A minibinder on the helical face of QseB

The surface covered by this binder was a helix and its neighbouring loops on QseB, a DNA-binding transcriptional regulator from Enterobacterales. It presented histidines, arginines and a valine along the helix, with serines in a loop at one end. The 94-residue minibinder lay across it with several strands and their connecting loops.

The target sequence was: MRHGQVTLNPGNLVATLAGEPLALKPKEFALLELLLRNKGRVLPRKLIEEKLYNWDDDVSSNAVEVHVHHLRRKLGSEFIRTVHGIGYTLGDA

The starting binder was: QYENYVVVFPEPLEEYEDYYQLIAELRDKNNEEVAVVVATIKDGKITVKVTTEDPTLEVDADLQSFILRRIREALEALGVEVSDNYTFEKILLQ

This is the structural model for those sequences.
Amino acid sequence: MRHGQVTLNPGNLVATLAGEPLALKPKEFALLELLLRNKGRVLPRKLIEEKLYNWDDDVSSNAVEVHVHHLRRKLGSEFIRTVHGIGYTLGDA
Amino acid sequence: QYENYVVVFPEPLEEYEDYYQLIAELRDKNNEEVAVVVATIKDGKITVKVTTEDPTLEVDADLQSFILRRIREALEALGVEVSDNYTFEKILLQ
């Protein structure tokens, strides 16, 4: 899977940025994969939460926002865009 | 003044239809993130959630006041009107 200079292999759980290894925590990897599988879509916060966590998880009320913040720090602030009133999407490559 | 931590604002204010969101980092003396601070401002009320992976991080009354003051200062600088209403909690990130 690829967007801009980011690659992600869900089979071996390896991500790269500009060819360099990218260290992602498990939920960060899952969020990036979810965004890459849904290119061109705006994902509501609630949908992201439902995809990252199952029914028996003790989900913090702002977990999605924290994971988005950490991905932006690792990938660049423009890699994930907030679409105000709707949710999150990939930025332009 | 709180000597053990600083609060930094690495992201711009985000405006939604009926609220604002401000993301801050709480960093230790080594400039390492110890928590993400998610502030939501709706109808002038500030909801502050200090989210951390470290269950041993203590957010005592002095640290809470420091974080809230830094958030209010940032919002004032951005022209966002806020009331004295707020909530504050520590959240463990899974």

All structures and effects on binding described here were computed, and none has been tested by experiment.

At the start, binder V36 rested on target V66, H69 and H70, and binder L93 on target A63, V66 and H67. Around them, the binder's glutamates formed salt bridges: E11 and E14 with target R72, E25 and E33 with target R73, and E53 with target K25. Each round mutated the current lead, meaning the best binder up to that point.

Round 1 made E15R/I91E. Binder E15, in a loop, hydrogen-bonded through its backbone to target H84, while I91, on the fifth strand, lay against target S60. The pair gave a predicted gain and became the current lead. R15 kept the backbone bond, and E91 added hydrogen bonds to the side chain and backbone of target S61, although binder T51 let go of target N62. A carboxylate suits a serine loop, but either mutation could have supplied the gain.

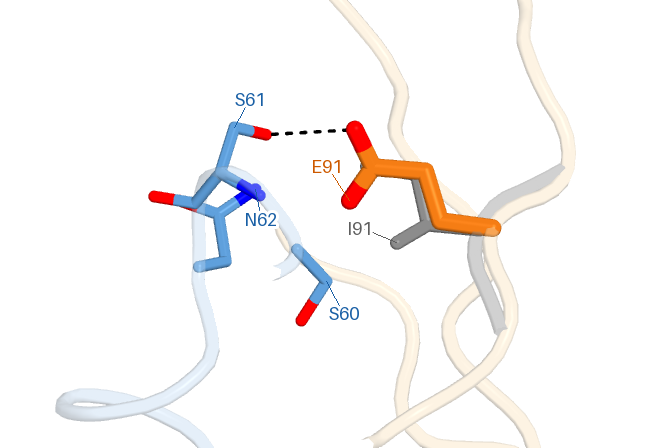
I91E beside target S60, S61 and N62, with the old side chain in gray, the new one in orange and target residues in blue. These views use one predicted model apiece and draw its polar contacts as dashes; some don't hold up in repeat predictions, and the text doesn't count them.

Round 2 tried R15K/Q21M/E91K. R15 held the backbone bond to target H84, Q21 on the second strand grazed target E65 and Y88, and E91 bonded to target S61. The result was a poorer predicted binder and was dropped. K15 preserved its bond and M21 settled against target E65, but K91 lost the bonds to target S61. A lysine may be unwelcome near this basic surface, though its effect was not isolated.

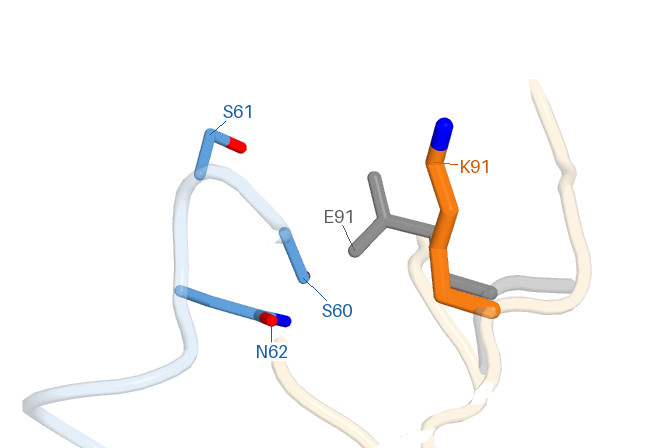
E91K with target S60, S61 and N62.

Round 3 combined E14K/K49T/E53N. In the current lead, loop residue E14 touched target T82, K49 on the fourth strand hydrogen-bonded to target S61, and loop residue E53 paired with target K25. This was a predicted loss. T49 found a hydrogen bond to target N62, but K14 put a positive charge near target R72, and N53 gave up the salt bridge. Poorer charge matching at either site could account for the result.

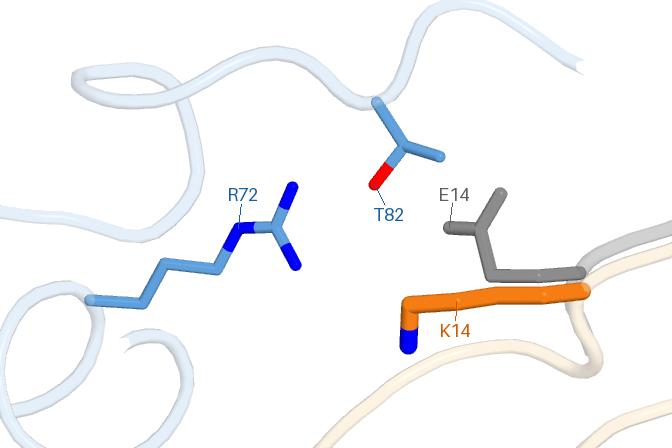
E14K with target R72 and T82.

Round 4 introduced D60P/S83T at two binder loop positions with no stable target contact. The pair was predicted to be neutral and was not kept. Neither new residue engaged the target, which probably explains the indifference.

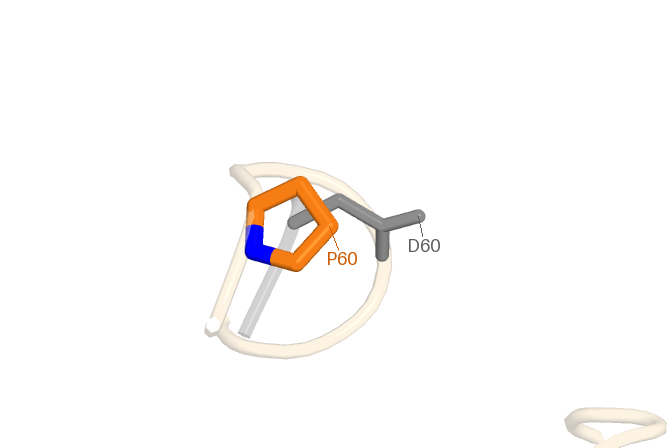
D60P, with no target residue close enough to draw.

In round 5, V82L changed another binder loop residue away from the interface. Predicted binding stayed about the same, and the current lead stood. The leucine made no lasting contact either, and the loop apparently had room for it.

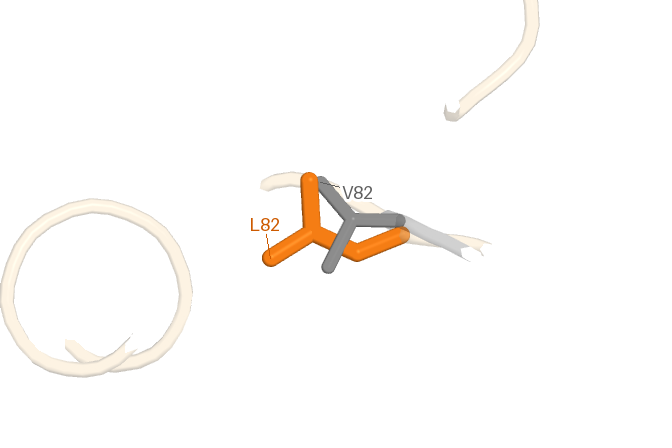
V82L, with no target residue in range.

Round 6 made Y16V, replacing a loop tyrosine that leaned on target T82. By the model, the variant was about as likely to bind, and the tyrosine stayed. V16 only brushed target T82, G85 and Y88, and binder Q94 lost its hydrogen bond to the backbone of target D58. Neither that bond nor the ring's packing seemed to contribute much.

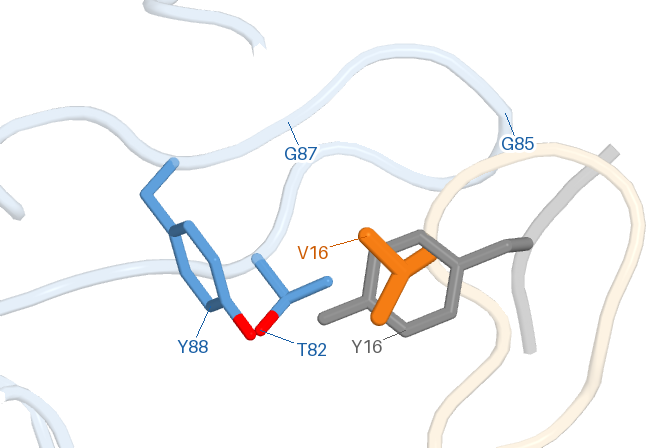
Y16V with target T82, G85, G87 and Y88, the old binder laid onto the new pose.

Round 7 brought E14S/E17T/E33Y, all in loops. E14 touched target T82, E17 had no regular partner, and E33 made a hydrogen bond to target H70 and a salt bridge to target R73. The predicted loss was large. Y33 lay against target H69 and H70 without either polar link, and S14 bonded to target H84. Binder P10 and E11 left target H69, as their loop gained contacts around target T82, H84 and G85. Losing the carboxylate at position 33 was a plausible cause, though the three mutations could not be separated here.

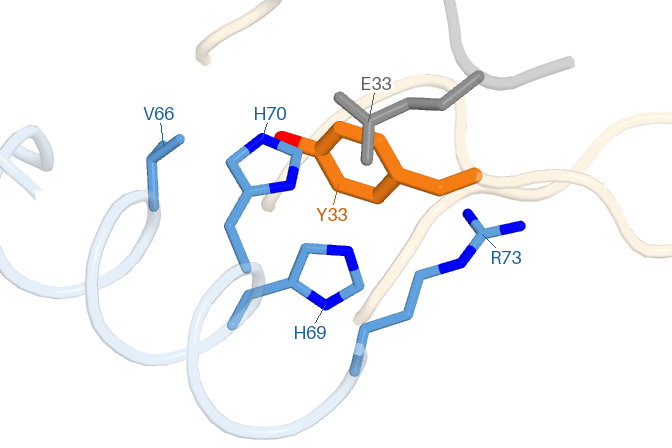
E33Y with target V66, H69, H70 and R73.

Round 8 tested R15K/E91V, at the residues bonded to target H84 and S61 respectively. The outcome was predicted to be neutral, leaving the current lead in place. K15 kept the backbone bond, while V91 simply rested on target S60. The bonds to target S61 therefore looked dispensable, and some of the gain in round 1 may have come from replacing binder E15.

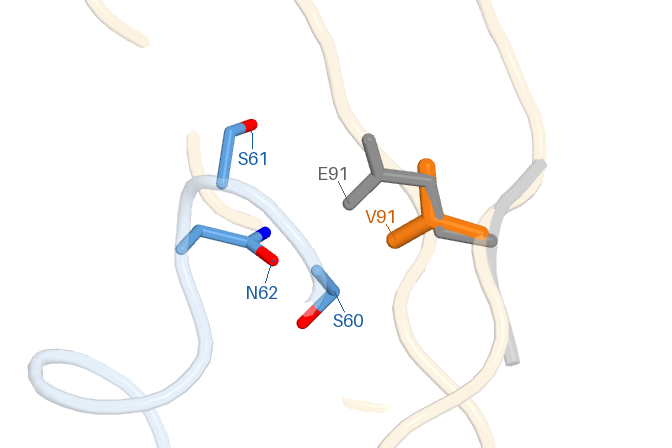
E91V with target S60, S61 and N62.

Round 9 made P10D/Q21M/D60P. Loop residue P10 sat against target H69, Q21 grazed target E65 and Y88, and D60 was off the interface. The model found this design more likely to bind, and all three mutations entered the current lead. D10 hardly reached target H69, P60 stayed clear of the target, and M21 packed against target E65. Methionine's flexible chain may have improved the fit, or aspartate may have complemented the basic surface from a distance. Q21M had also appeared in a losing combination and D60P in a neutral one, so the credit remained unassigned.

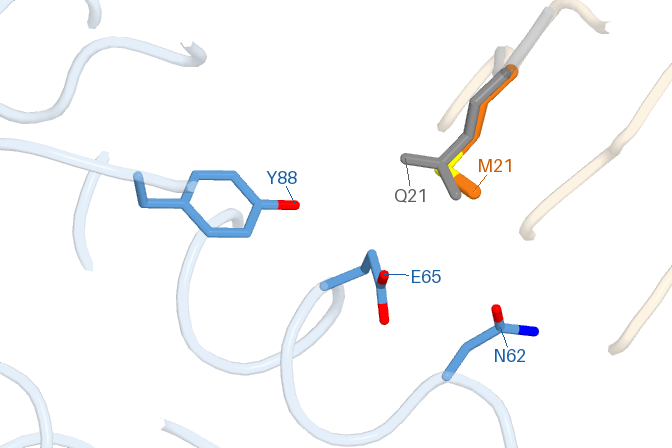
Q21M with target N62, E65 and Y88.

Round 10 placed L78N in the binder's helix, where the leucine had no consistent target contact. There was no clear predicted change, and the mutation was set aside. N78 also stayed off the target. The backbone bond from binder R15 to target H84 disappeared, suggesting that it mattered little.

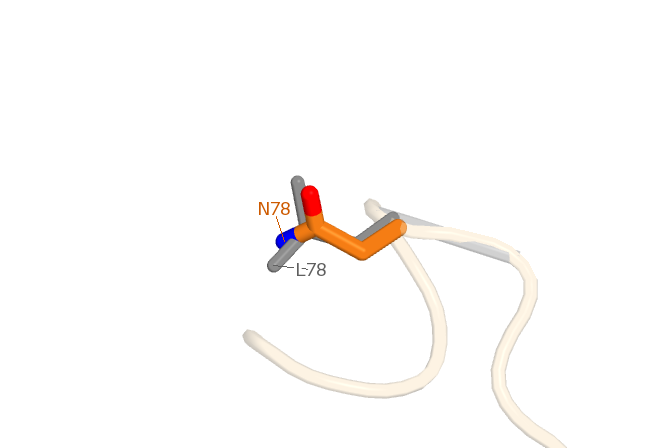
L78N, with no target residue near enough to show.

Round 11 made V50L on the fourth strand, at another residue without a steady target partner. It was predicted to be beneficial and joined the current lead. L50 gained no target contact, and the bond from binder R15 to target H84 was lost, so the contacts did not explain the gain. Better packing within the binder is one possibility.

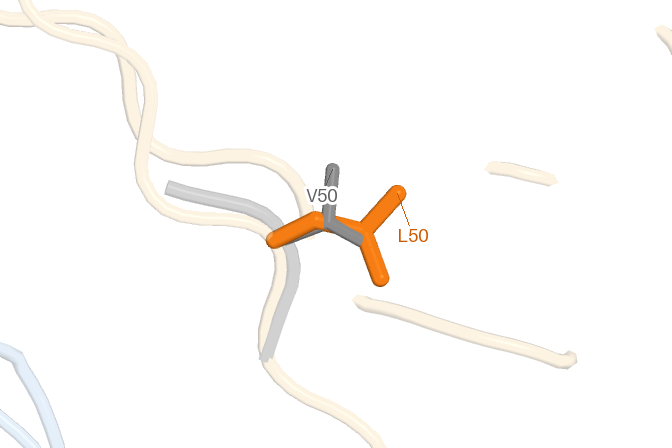
V50L, with no target residue in range.

In round 12, Q94F replaced the binder's C-terminal glutamine, which lay against target D58. The variant was a poorer predicted binder and was discarded. F94 kept that contact and even made a backbone hydrogen bond to target Y53, leaving the loss unexplained by contacts. An aromatic ring may be a poor neighbour for an aspartate.

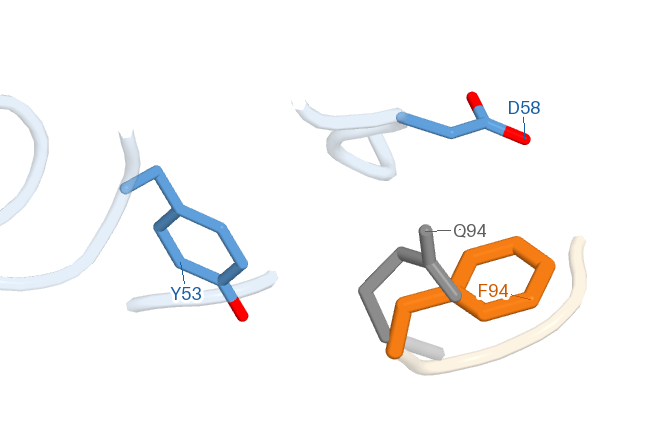
Q94F with target Y53 and D58.

Round 13 tried E11D. This loop glutamate lay against target H69, hydrogen-bonded to it, and formed a salt bridge with target R72. The mutation was predicted to be deleterious. D11 retained the hydrogen bond but lost the packing and the bridge, while binder E14 took up bonds to target R72 and T82. With the charge unchanged, the likely problem was reach, aspartate being one methylene shorter.

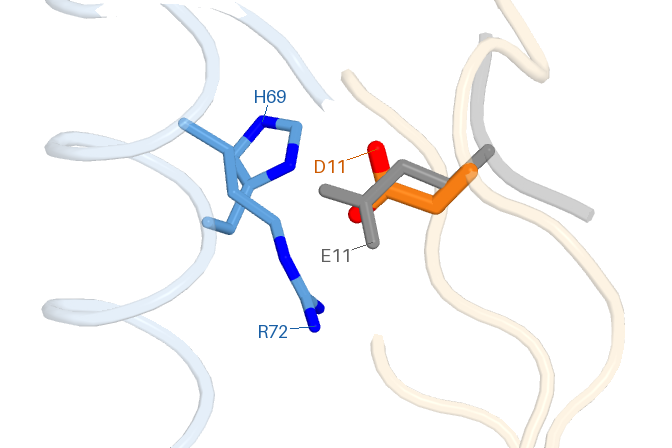
E11D with target H69 and R72.

Round 14 turned two acids into amides with E33Q/E91Q. E33 had linked target H70 and R73, and E91 had engaged target S60 and S61. A large predicted loss followed, and the binder shifted on the target. Q33 bonded to target H69 and touched target R73 without a salt bridge, Q91 bonded to target N62, and binder I23 moved from target H69 to target E65. Since valine had been tolerated at position 91, the missing charge at position 33 was the stronger suspect.

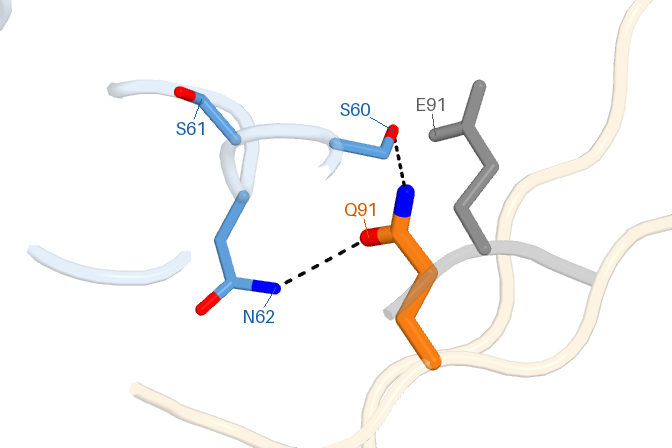
E91Q with target S60, S61 and N62.

Round 15 made E17G/D18N, in loop residues that had no persistent contact with the target. By the model, this design was less likely to bind. The new residues made no steady contacts either, but binder E14 traded its hydrogen bond with target H84 for bonds to target R72 and T82, and binder R15 regained target H84. These changes offered no clear explanation, although reduced negative charge or a looser loop might have contributed.

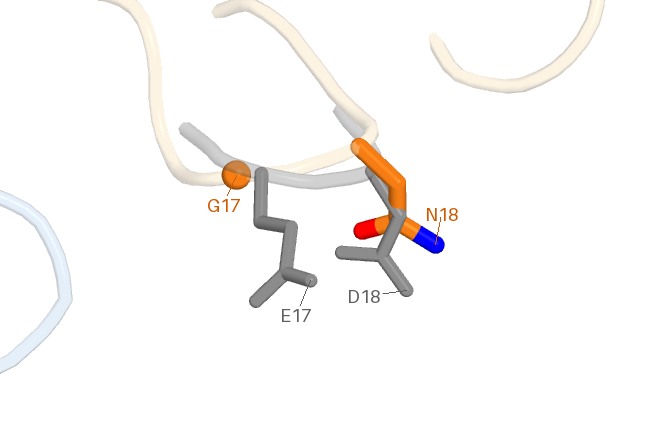
E17G/D18N, with no target residue close enough to draw.

Round 16 combined E11Q/K49T. E11 held target H69 and R72, while K49 by now only skimmed target S61 and N62. The result was a predicted loss, and the current lead was retained. Q11 still touched both partners but formed neither the hydrogen bond nor the salt bridge. T49 bonded to target N62, and binder E14 again paired with target R72. Together with E11D, this suggested that position 11 needed both charge and length, though K49T, present in two losing designs, could have shared the blame.

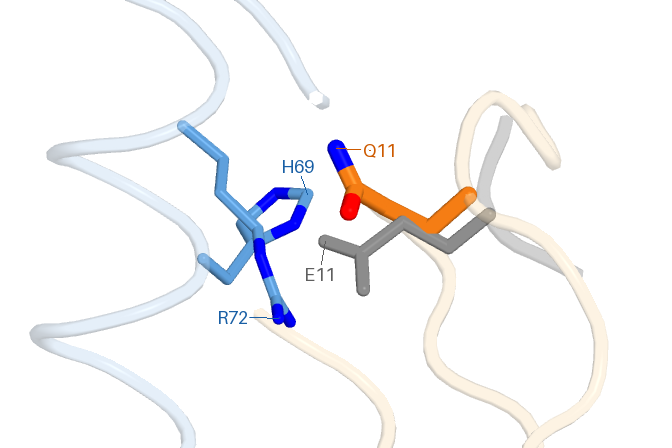
E11Q with target H69 and R72.

Round 17 made E33V alone, at the glutamate linking target H70 and R73. It was predicted to be strongly deleterious. V33 scarcely reached target H69 and R73, and the binder slid, with its E11 leaving target H69 and its Y16 moving from target H84 to target R45. This isolated position 33 and suggested that its polar contacts held the wider interface in register.

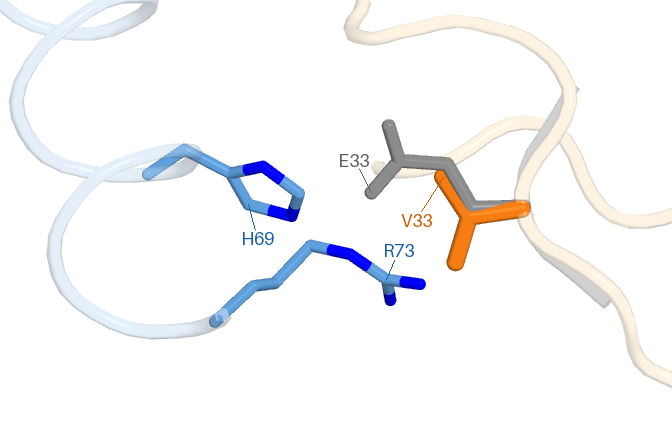
E33V with target H69 and R73, the old binder laid onto the new pose.

Round 18 tried E33R at the same partner of target H70 and R73. The variant was a far poorer predicted binder. The model could not place it on the target with confidence, so no new contacts could be trusted. Repulsion from target R73, on top of the lost salt bridge, was a reasonable inference.

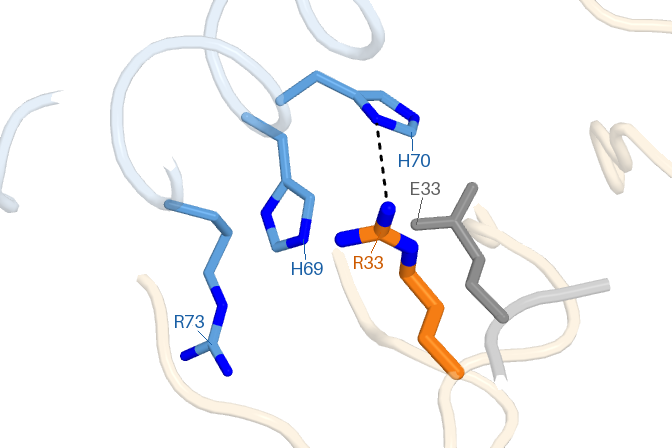
E33R with target H69, H70 and R73.

The best design overall was the lead from round 11, carrying P10D/E15R/Q21M/V50L/D60P/I91E. It was a far better predicted binder than the starting design, and its interface was modelled with confidence.

Its sequence was: QYENYVVVFDEPLERYEDYYMLIAELRDKNNEEVAVVVATIKDGKITVKLTTEDPTLEVPADLQSFILRRIREALEALGVEVSDNYTFEKELLQ

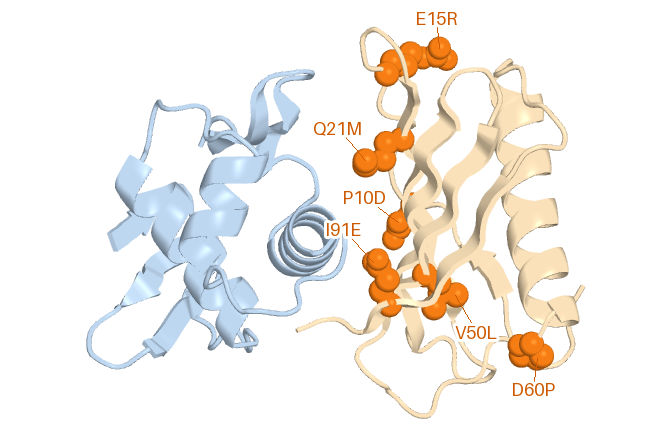
The final complex, with the target in pale blue, the binder in pale orange and side chains that differ from the start as orange spheres.

The predictions favored a binder that met the histidines and arginines of this helix with glutamates. The clearest case was binder E33, against target H70 and R73, since every design that replaced it suffered a large predicted loss. Binder E11, against target H69 and R72, came next, and even aspartate fell short there. The best design also kept binder E25 on target H69 and R73 and binder E53 on target K25, with binder I23, V36, V38, T51 and L93 packing along the helix and its approach, although none of these was varied alone.

The edges looked more permissive. Binder position 16 accepted valine, position 15 arginine or lysine, and position 91 glutamate or valine. Methionine at binder position 21 belonged to a favorable combination, and leucine at position 50 gave a predicted gain without a steady target contact. The predictions argued against removing the charge at position 33, shortening the acid at position 11 and putting phenylalanine at position 94. Less certainly, because the mutations came in groups, they disfavored lysine at binder positions 14 and 91 and the loss of acids at positions 17, 18 and 53.